# Shaping a minibinder against an EF-hand protein

One phenylalanine of the target stands out: the starting binder presses three side chains against it and hydrogen-bonds to its backbone. The target is an EF hand domain-containing protein from Hexamita inflata, and the binder has 94 residues. All structures and outcomes here are model predictions, untested by experiment.

Target: MNKVQMIRNEIYTDAFNSIDLNKSNGISRDQISVYLNRVLKNIDVDIEQAMGILDVMNIASDAKINVNQFLQFMYIFENAELEQVSSICFYLSDTNFSGKIDKNELRGMFVKLNIPADDEDVIEIVNNLGELELDYEQFTEFISTLVD

Starting binder: MDIEELLEKYRKLFKDGKLDRKEILEKIREYFKENGLSFKEFLKVALYFLFGNYPFFGFDSHSSHSNHKRFSKEDFRAFRQSLRDELEKILEKR

Structure prediction before any mutation:
């Protein structure tokens, strides 16, 4: 686990708790928007385009967001190359914030994106890549062969 | 029916609320299996469907009628820097 990301996740957890006034472990997209506008201090800008990350995460527009989903959203937003599908997919898949993607996280990405894949499909991909875990460069290169 | 025509049909059904994302991708996967096309070929089409009209972050890339100002790439970079600056302040106190 990256020590810097652990500290960032503590800060984002504190932010989530300050938003989650009912202590329900559930905040709305509007509440996230308010938080982001405060961090930007002097914005008169609609951040609805940034909220599209939640759509990629397959979270319904009226659904409440839990702390883990909020951490993942902030991880993607802070780190991803915003113009690259492959970069967004990496940070979406890296659910333990380790900087590497294993077979379970790859399957988790397919589930999140509603991509039907059976065990044979996932195993075929993993075998073709020849690695038990993929770092950012390996993963993004793989996805880039699919989206170019 | 070619793949592009199929995708356009499914995008319309999705926008109209008649099929959800999961249903559409399942139908495309079945089409690929029936026609002897590989999972990798399906995955290309699936990612294109999911991100094909995504100009930056949203699936609704043509929402130009909003009363709100749009968030440019420069705005996102400035926002990211503001988050990093706030994080550095908090880290200095720890």
């Amino acid at each position: 686990m990256n020590k810097v990301q652990m500290i960032r996740n503590e800060i984002y957890t504190d932010a989530f708790n300050s938003i989650d006034l009912n202590k329900s472990n559930g905040i709305s997209r509007d509440q996230i928007s308010v938080y982001l506008n405060r961090v930007l201090k002097n914005i008169d800008v609609d951040i609805e385009q940034a909220m599209g990350i939640l759509d990629v995460m397959n979270i319904a527009s009226d659904a409440k967001i839990n702390v883990n989903q909020f951490l993942q959203f902030m991880y993607i937003f802070e780190n991803a190359e915003l113009e690259q599908v492959s970069s967004i997919c990496f940070y979406l898949s890296d659910t333990n914030f380790s900087g590497k993607i294993d077979k379970n996280e790859l399957r988790g990405m397919f589930v999140k994106l509603n991509i039907p894949a059976d065990d044979e499909d996932v195993i075929e991909i993993v075998n073709n890549l020849g690695e038990l875990e993929l770092d950012y460069e390996q993963f993004t290169e793989f996805i880039s062969t699919l989206v170019d | 029916m070619d793949i592009e025509e199929l995708l356009e049909k499914y995008r319309k059904l999705f926008k109209d609320g008649k099929l959800d994302r999961k249903e559409i991708l399942e139908k495309i996967r079945e089409y690929f299996k029936e026609n002897g096309l590989s999972f990798k070929e399906f995955l290309k089409v699936a990612l294109y469907f999911l991100f094909g009209n995504y100009p930056f972050f949203g699936f609704d890339s043509h929402s130009s009628h909003s009363n709100h100002k749009r968030f440019s790439k420069e705005d996102f970079r400035a926002f990211r820097q503001s988050l990093r600056d706030e994080l550095e302040k908090i880290l200095e106190k720890r």

That phenylalanine is target F77, met by binder helix 4, while helices 2 and 3 cover the region around target I115. Every replacement is in the binder, and each design is compared with the parent sequence, the best so far.

## K22E+F39I+F56A+F57Y

Does K22E+F39I+F56A+F57Y weaken the interaction?

Prediction: Yes, greatly. In the parent sequence, K22 meets target N114, F39 lies against target F110, A117, D121 and I125, and loop residues F56 and F57 cover target L82. The new design has no reliable docking arrangement. Lost aromatic bulk may matter, but no replacement can be singled out.

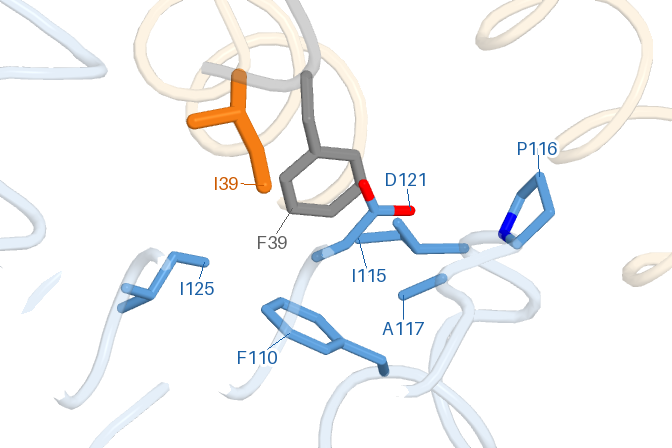
F39I overlaid on the earlier pose near target F110, D121 and I125, with the old side chain gray, the new orange and the target blue. In every panel, a dashed line is a polar contact in that particular model; the discussion ignores those that don't recur across predictions.

## Y48R+Y54L+F71M+L87G

Y48R+Y54L+F71M+L87G: good idea or bad idea for binding?

Prediction: Good idea; affinity rises. In the loop, L54 trades tyrosine's contact with target I88 for G52 and V56, and M71 keeps target V45 but releases I47. G87 largely gives up target R8 and I11, and position 48 still has no stable partner. Binder R21 gains hydrogen bonds to the backbone of target V56 and K112, so smaller side chains may allow better seating. All four replacements enter the parent sequence.

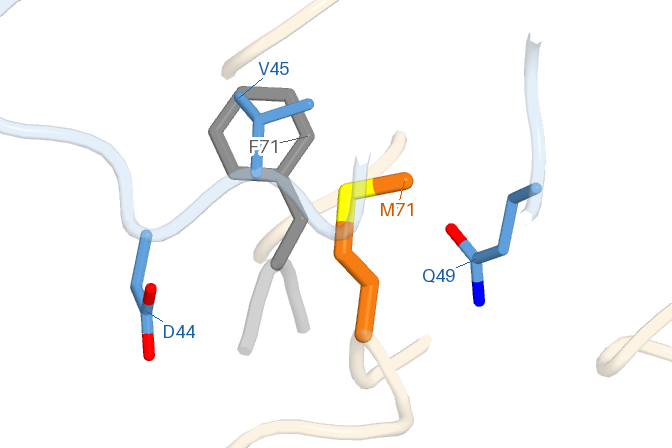
F71M beside target D44, V45 and Q49.

## L50E+R70V+F76W+F79M

With L50E+R70V+F76W+F79M, would the binder hold on more firmly?

Prediction: No, about as firmly as before. E50 keeps target L113 but loses I115, W76 keeps target L82 but loses F77, and position 70 stays peripheral. Flexible M79 exchanges target L36 for I43 and V45, perhaps offsetting those losses.

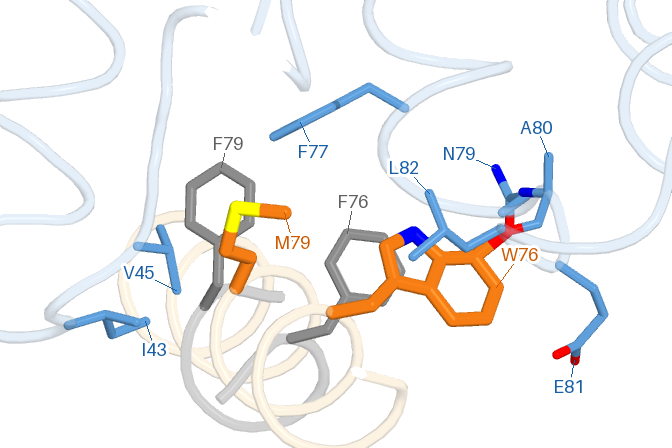
F79M+F76W among target I43, V45, F77 and L82.

## D2T+L25M+R80I+E86G

Plainly, does D2T+L25M+R80I+E86G help or harm binding?

Prediction: Neither, really. Isoleucine cannot make R80's hydrogen bonds to the backbone of target F77, E78 and A80, and instead rests on target Y12 and E78 as the binder shifts. M25 loses target I115. Positions 2 and 86 stay out of the interface.

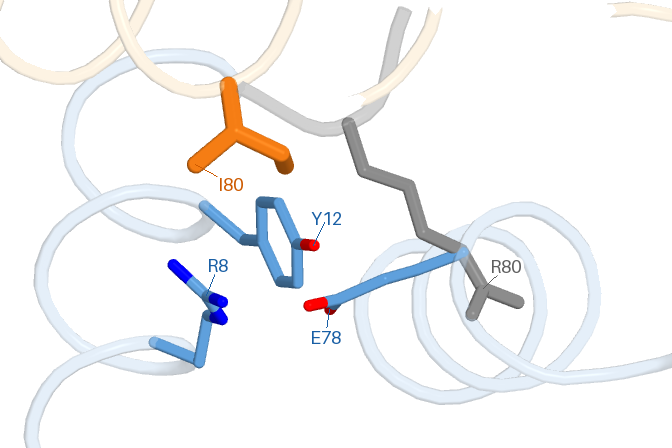
R80I near target R8, Y12 and E78.

## D75Q

Is this binder improved by D75Q?

Prediction: It appears not; binding holds steady. The helix 4 aspartate only grazes target I43, and glutamine grazes I43 and V45, so removing the charge probably disturbs little.

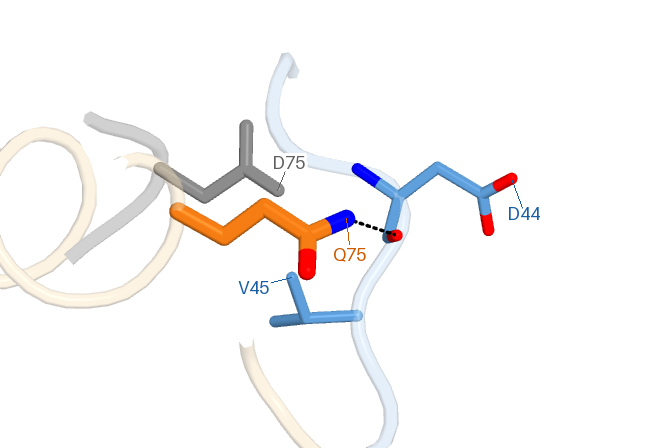
D75Q beside target D44 and V45.

## L25W+F39L+F56K+S82A

Does L25W+F39L+F56K+S82A loosen the binder's grip?

Prediction: Yes, severely. Previously L25 met target N114 and I115, F39 target A117, D121 and I125, and F56 target Q49 and L82, while S82 skimmed target V39. Now no dependable pose emerges. As in the first design, both F39 and F56 are replaced, which casts suspicion on them without convicting either.

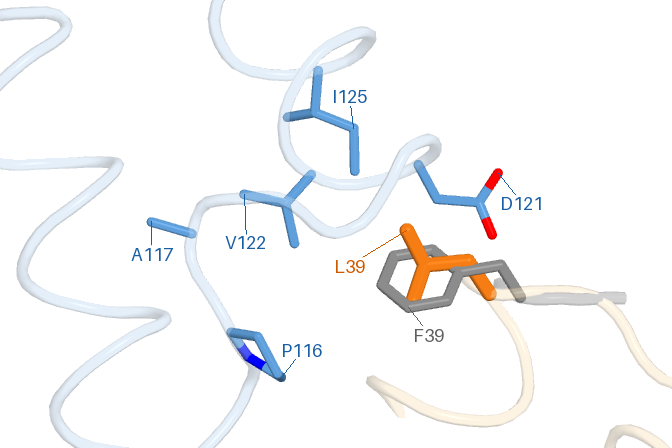
F39L near target A117, D121 and I125.

## K93N

Is K93N a good or a bad idea?

Prediction: Neither; affinity stays level. At this end of helix 4, neither lysine nor asparagine makes lasting contact with the target.

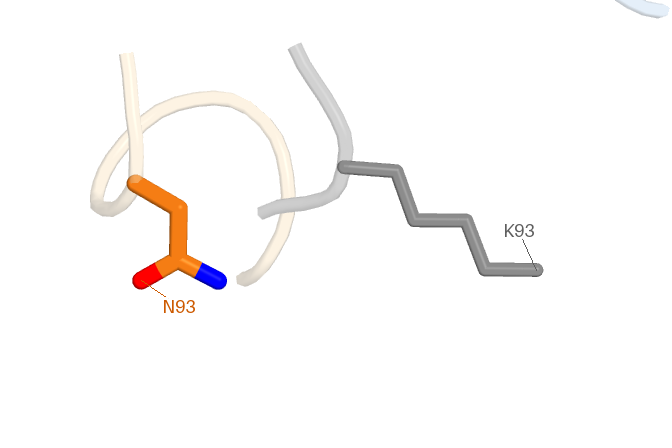
K93N, with no target residue close enough to draw.

## F56G+R70K+R80I+R84K

Would F56G+R70K+R80I+R84K give a firmer hold?

Prediction: No, much the same hold. The binder shifts: I80 gives up its backbone bonds for packing on target R8 and Y12, K84 moves from target R8 to I11, and K70 reaches target N79. G56 loses target L82 but forms a backbone hydrogen bond to Q49. The ring at 56 is dispensable here, which turns suspicion toward F39.

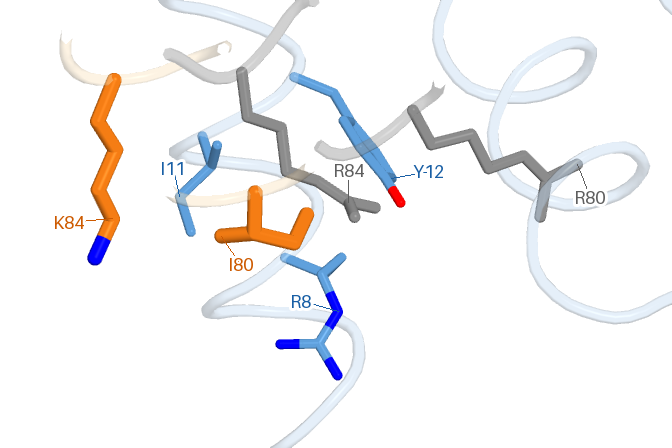
R80I+R84K near target R8, I11 and Y12.

## P55N+K73F+R80I+R84E

Does P55N+K73F+R80I+R84E help or harm?

Prediction: Neither. N55 leaves target Q49, F73 cannot keep lysine's salt bridge with target E83, and E84 leaves target R8. In a shifted pose, I80 lies on target I11 and binder F57 finds target D55. New contacts may compensate for the lost ones.

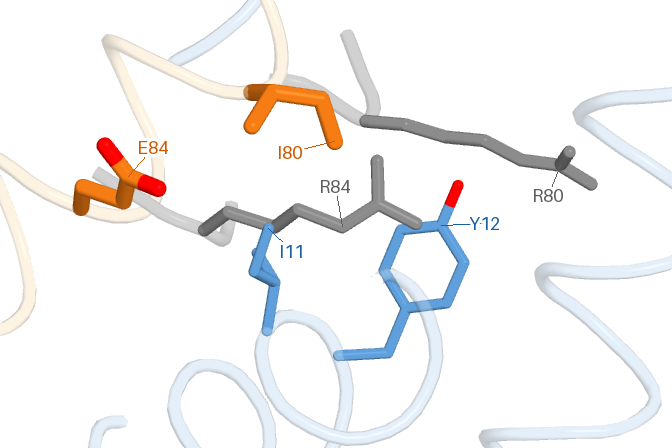
R80I+R84E beside target I11 and Y12.

## S64F

Does S64F improve the binder?

Prediction: Apparently not; binding is unchanged. Like serine, the phenylalanine finds no steady partner from this loop position, so its extra hydrophobic surface seems to go unused.

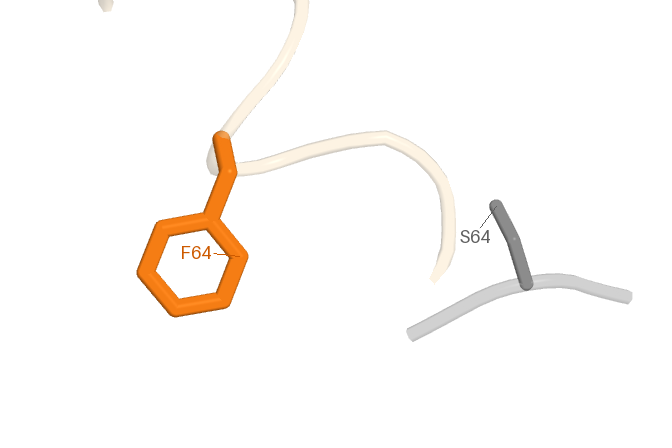
S64F, with no target residue within drawing range.

## R80I

Does R80I alone weaken the interaction?

Prediction: No, it is essentially unaffected. The hydrogen bonds to the backbone of target F77, E78 and A80 vanish, while packing on E78 remains. Such bonds replace bonds to water, so their net worth may be small.

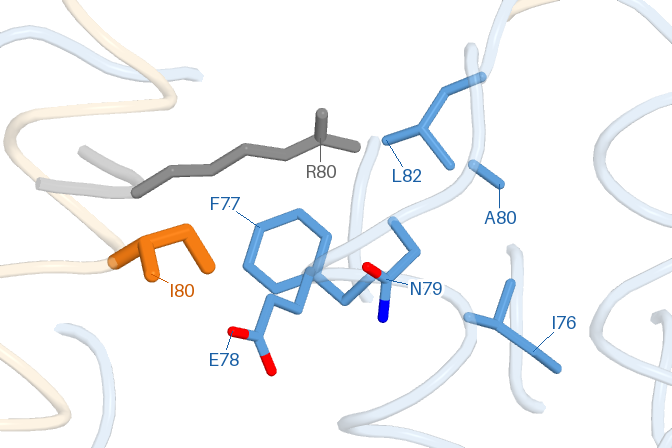
R80I beside target F77, E78, N79 and A80.

## L25M+H68W+D75E+F79Y

What about L25M+H68W+D75E+F79Y: good idea or bad?

Prediction: Neither, really; binding holds. Y79 keeps target L40 and swaps L36 and F77 for I43. W68 settles against target D44, E75 loses a faint touch on target I43, and M25 again releases target I115. These look like roughly even trades.

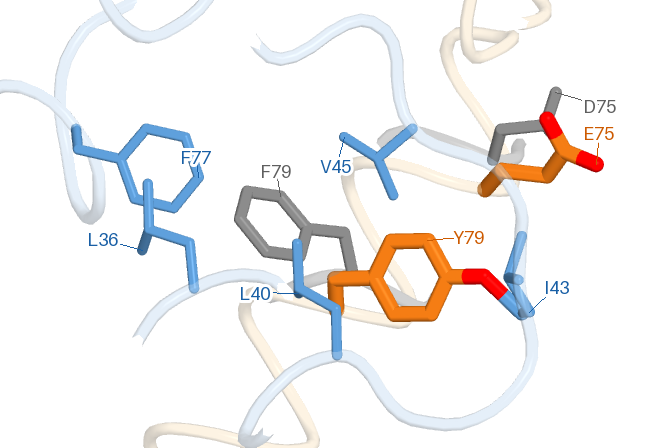
F79Y+D75E near target L36, L40, I43 and F77.

## L25M+L50M+F51L+K69A

Had the binder carried L25M+L50M+F51L+K69A, would it hold more firmly?

Prediction: No, less firmly. Both methionines lose target I115. The smaller L51 keeps target V56 and V85 and gains L113, but lets go of I88 and C89. Position 69 stays marginal, and binder R21 loses backbone bonds to target V56 and K112. Thinner hydrophobic packing may be responsible, though no replacement is isolated.

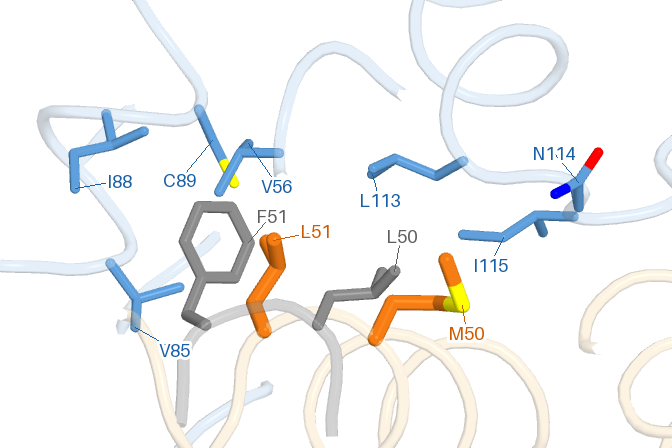
F51L+L50M among target V85, I88, C89, L113 and I115.

## R21Q+L54Y+M71L+F79L

Plainly, is R21Q+L54Y+M71L+F79L a help or a harm?

Prediction: Neither. Q21 gives up arginine's hydrogen bonds to target D55, V56, K112 and N114, but Y54 bonds to the backbone of D55, possibly compensating. L71 retains target V45, and L79 retains target L40 and F77.

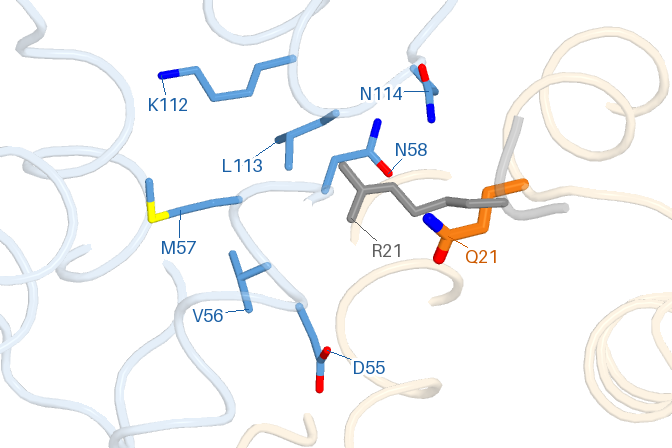
R21Q near target D55, V56, K112 and N114.

## R21M

Is the binder improved by R21M?

Prediction: It appears not; little changes. Methionine loses arginine's whole hydrogen-bond network and makes no stable contact of its own. The contacts do not explain why this costs so little.

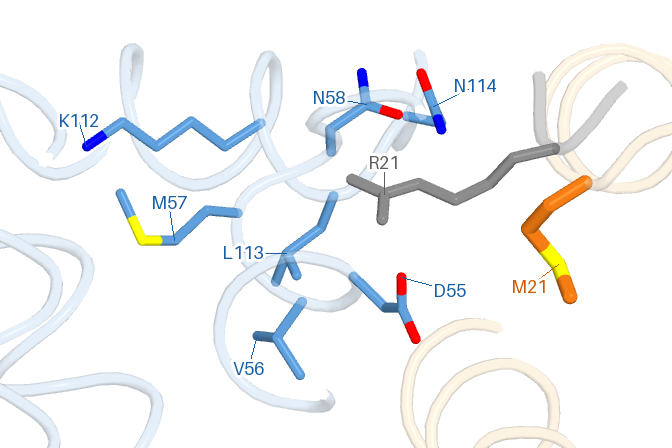
R21M near target D55, N58, K112 and N114.

## F51R

Does F51R weaken the interaction?

Prediction: No, the interaction tightens. The helix 3 phenylalanine lay against target V56, V85, I88 and C89. Arginine keeps V85, reaches V147 and forms a salt bridge with target D148. Its long chain and charged tip seem suited to a hydrophobic patch with an acidic rim. Binder L43, L47 and R48 also gain target I125, I143 and V147, respectively. F51R joins the parent sequence.

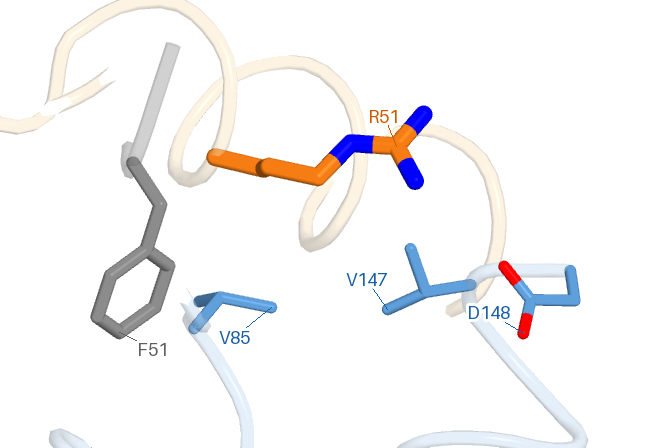
F51R beside target V85, V147 and D148.

## N53L+R70K+F79M+R80I

N53L+R70K+F79M+R80I: good idea or bad idea?

Prediction: Bad idea; binding drops. I80 exchanges its backbone bonds for packing on target Y12, M79 keeps target L40 and F77, K70 is peripheral, and position 53 has no steady contact either way. Binder P55 and F56 lose packing on target G52, Q49 and A50. All but N53L were tolerated in the previous parent sequence, so that replacement, the combination or the new background could be responsible.

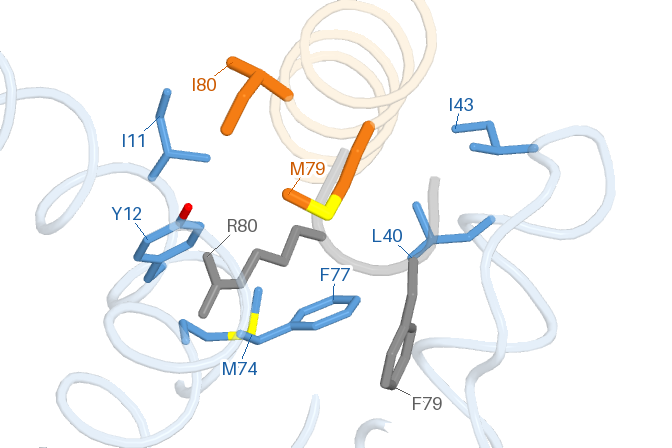
F79M+R80I near target Y12, L40 and F77.

## R21M with R51 present

Would R21M give this parent sequence a firmer hold?

Prediction: No, a weaker one. R21 now bonds to the backbone of target D55, V56, K112 and L113, as well as to N114, which methionine merely brushes. Since this replacement was neutral before, the network seems to matter more in the arrangement that accompanies R51.

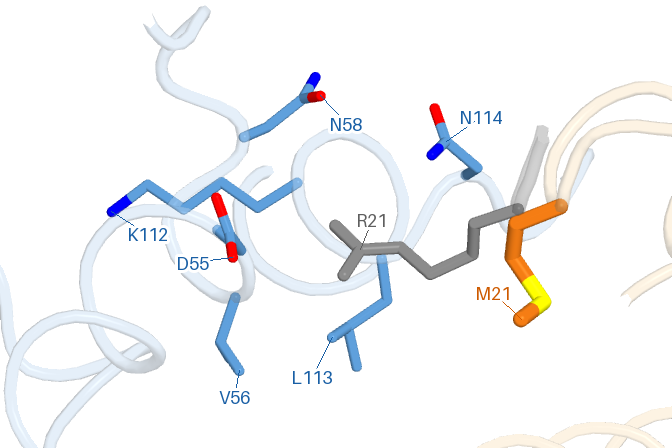
R21M near target D55, V56, K112, L113 and N114.

## What does this target want?

The best design carries Y48R+F51R+Y54L+F71M+L87G. It is predicted to bind far better than the start, with a confidently modelled interface.

Final binder: MDIEELLEKYRKLFKDGKLDRKEILEKIREYFKENGLSFKEFLKVALRFLRGNLPFFGFDSHSSHSNHKRMSKEDFRAFRQSLRDEGEKILEKR

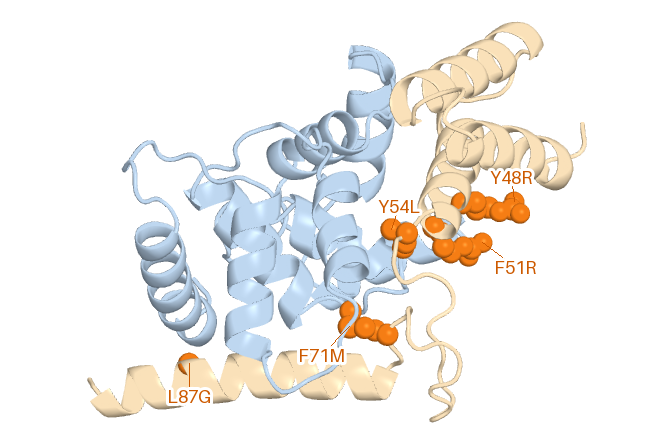
The final complex, with the target pale blue, the binder pale orange and the replaced side chains as orange spheres.

The predictions favor a hydrophobic core. Binder L25, F39, F42, L43, L47 and L50 cover the target surface around L113, I115, I125 and L146. On the other side, binder F76 and F79 meet target F77, with methionine, leucine and tyrosine tolerated at 79 in some combinations.

They also favor long, positive side chains at two positions: R51 to reach target D148 and, alongside it, R21 to bond to the target backbone around V56 and K112. The hydrogen bonds of binder R80 appear more expendable, at least before F51R, and the replacements tried at 64, 75 and 93 offer no predicted gain.

Avoid removing R21 once R51 is present, and be wary of shrinking F39 or thinning the packing on target I115, although those last two cautions rest on grouped replacements.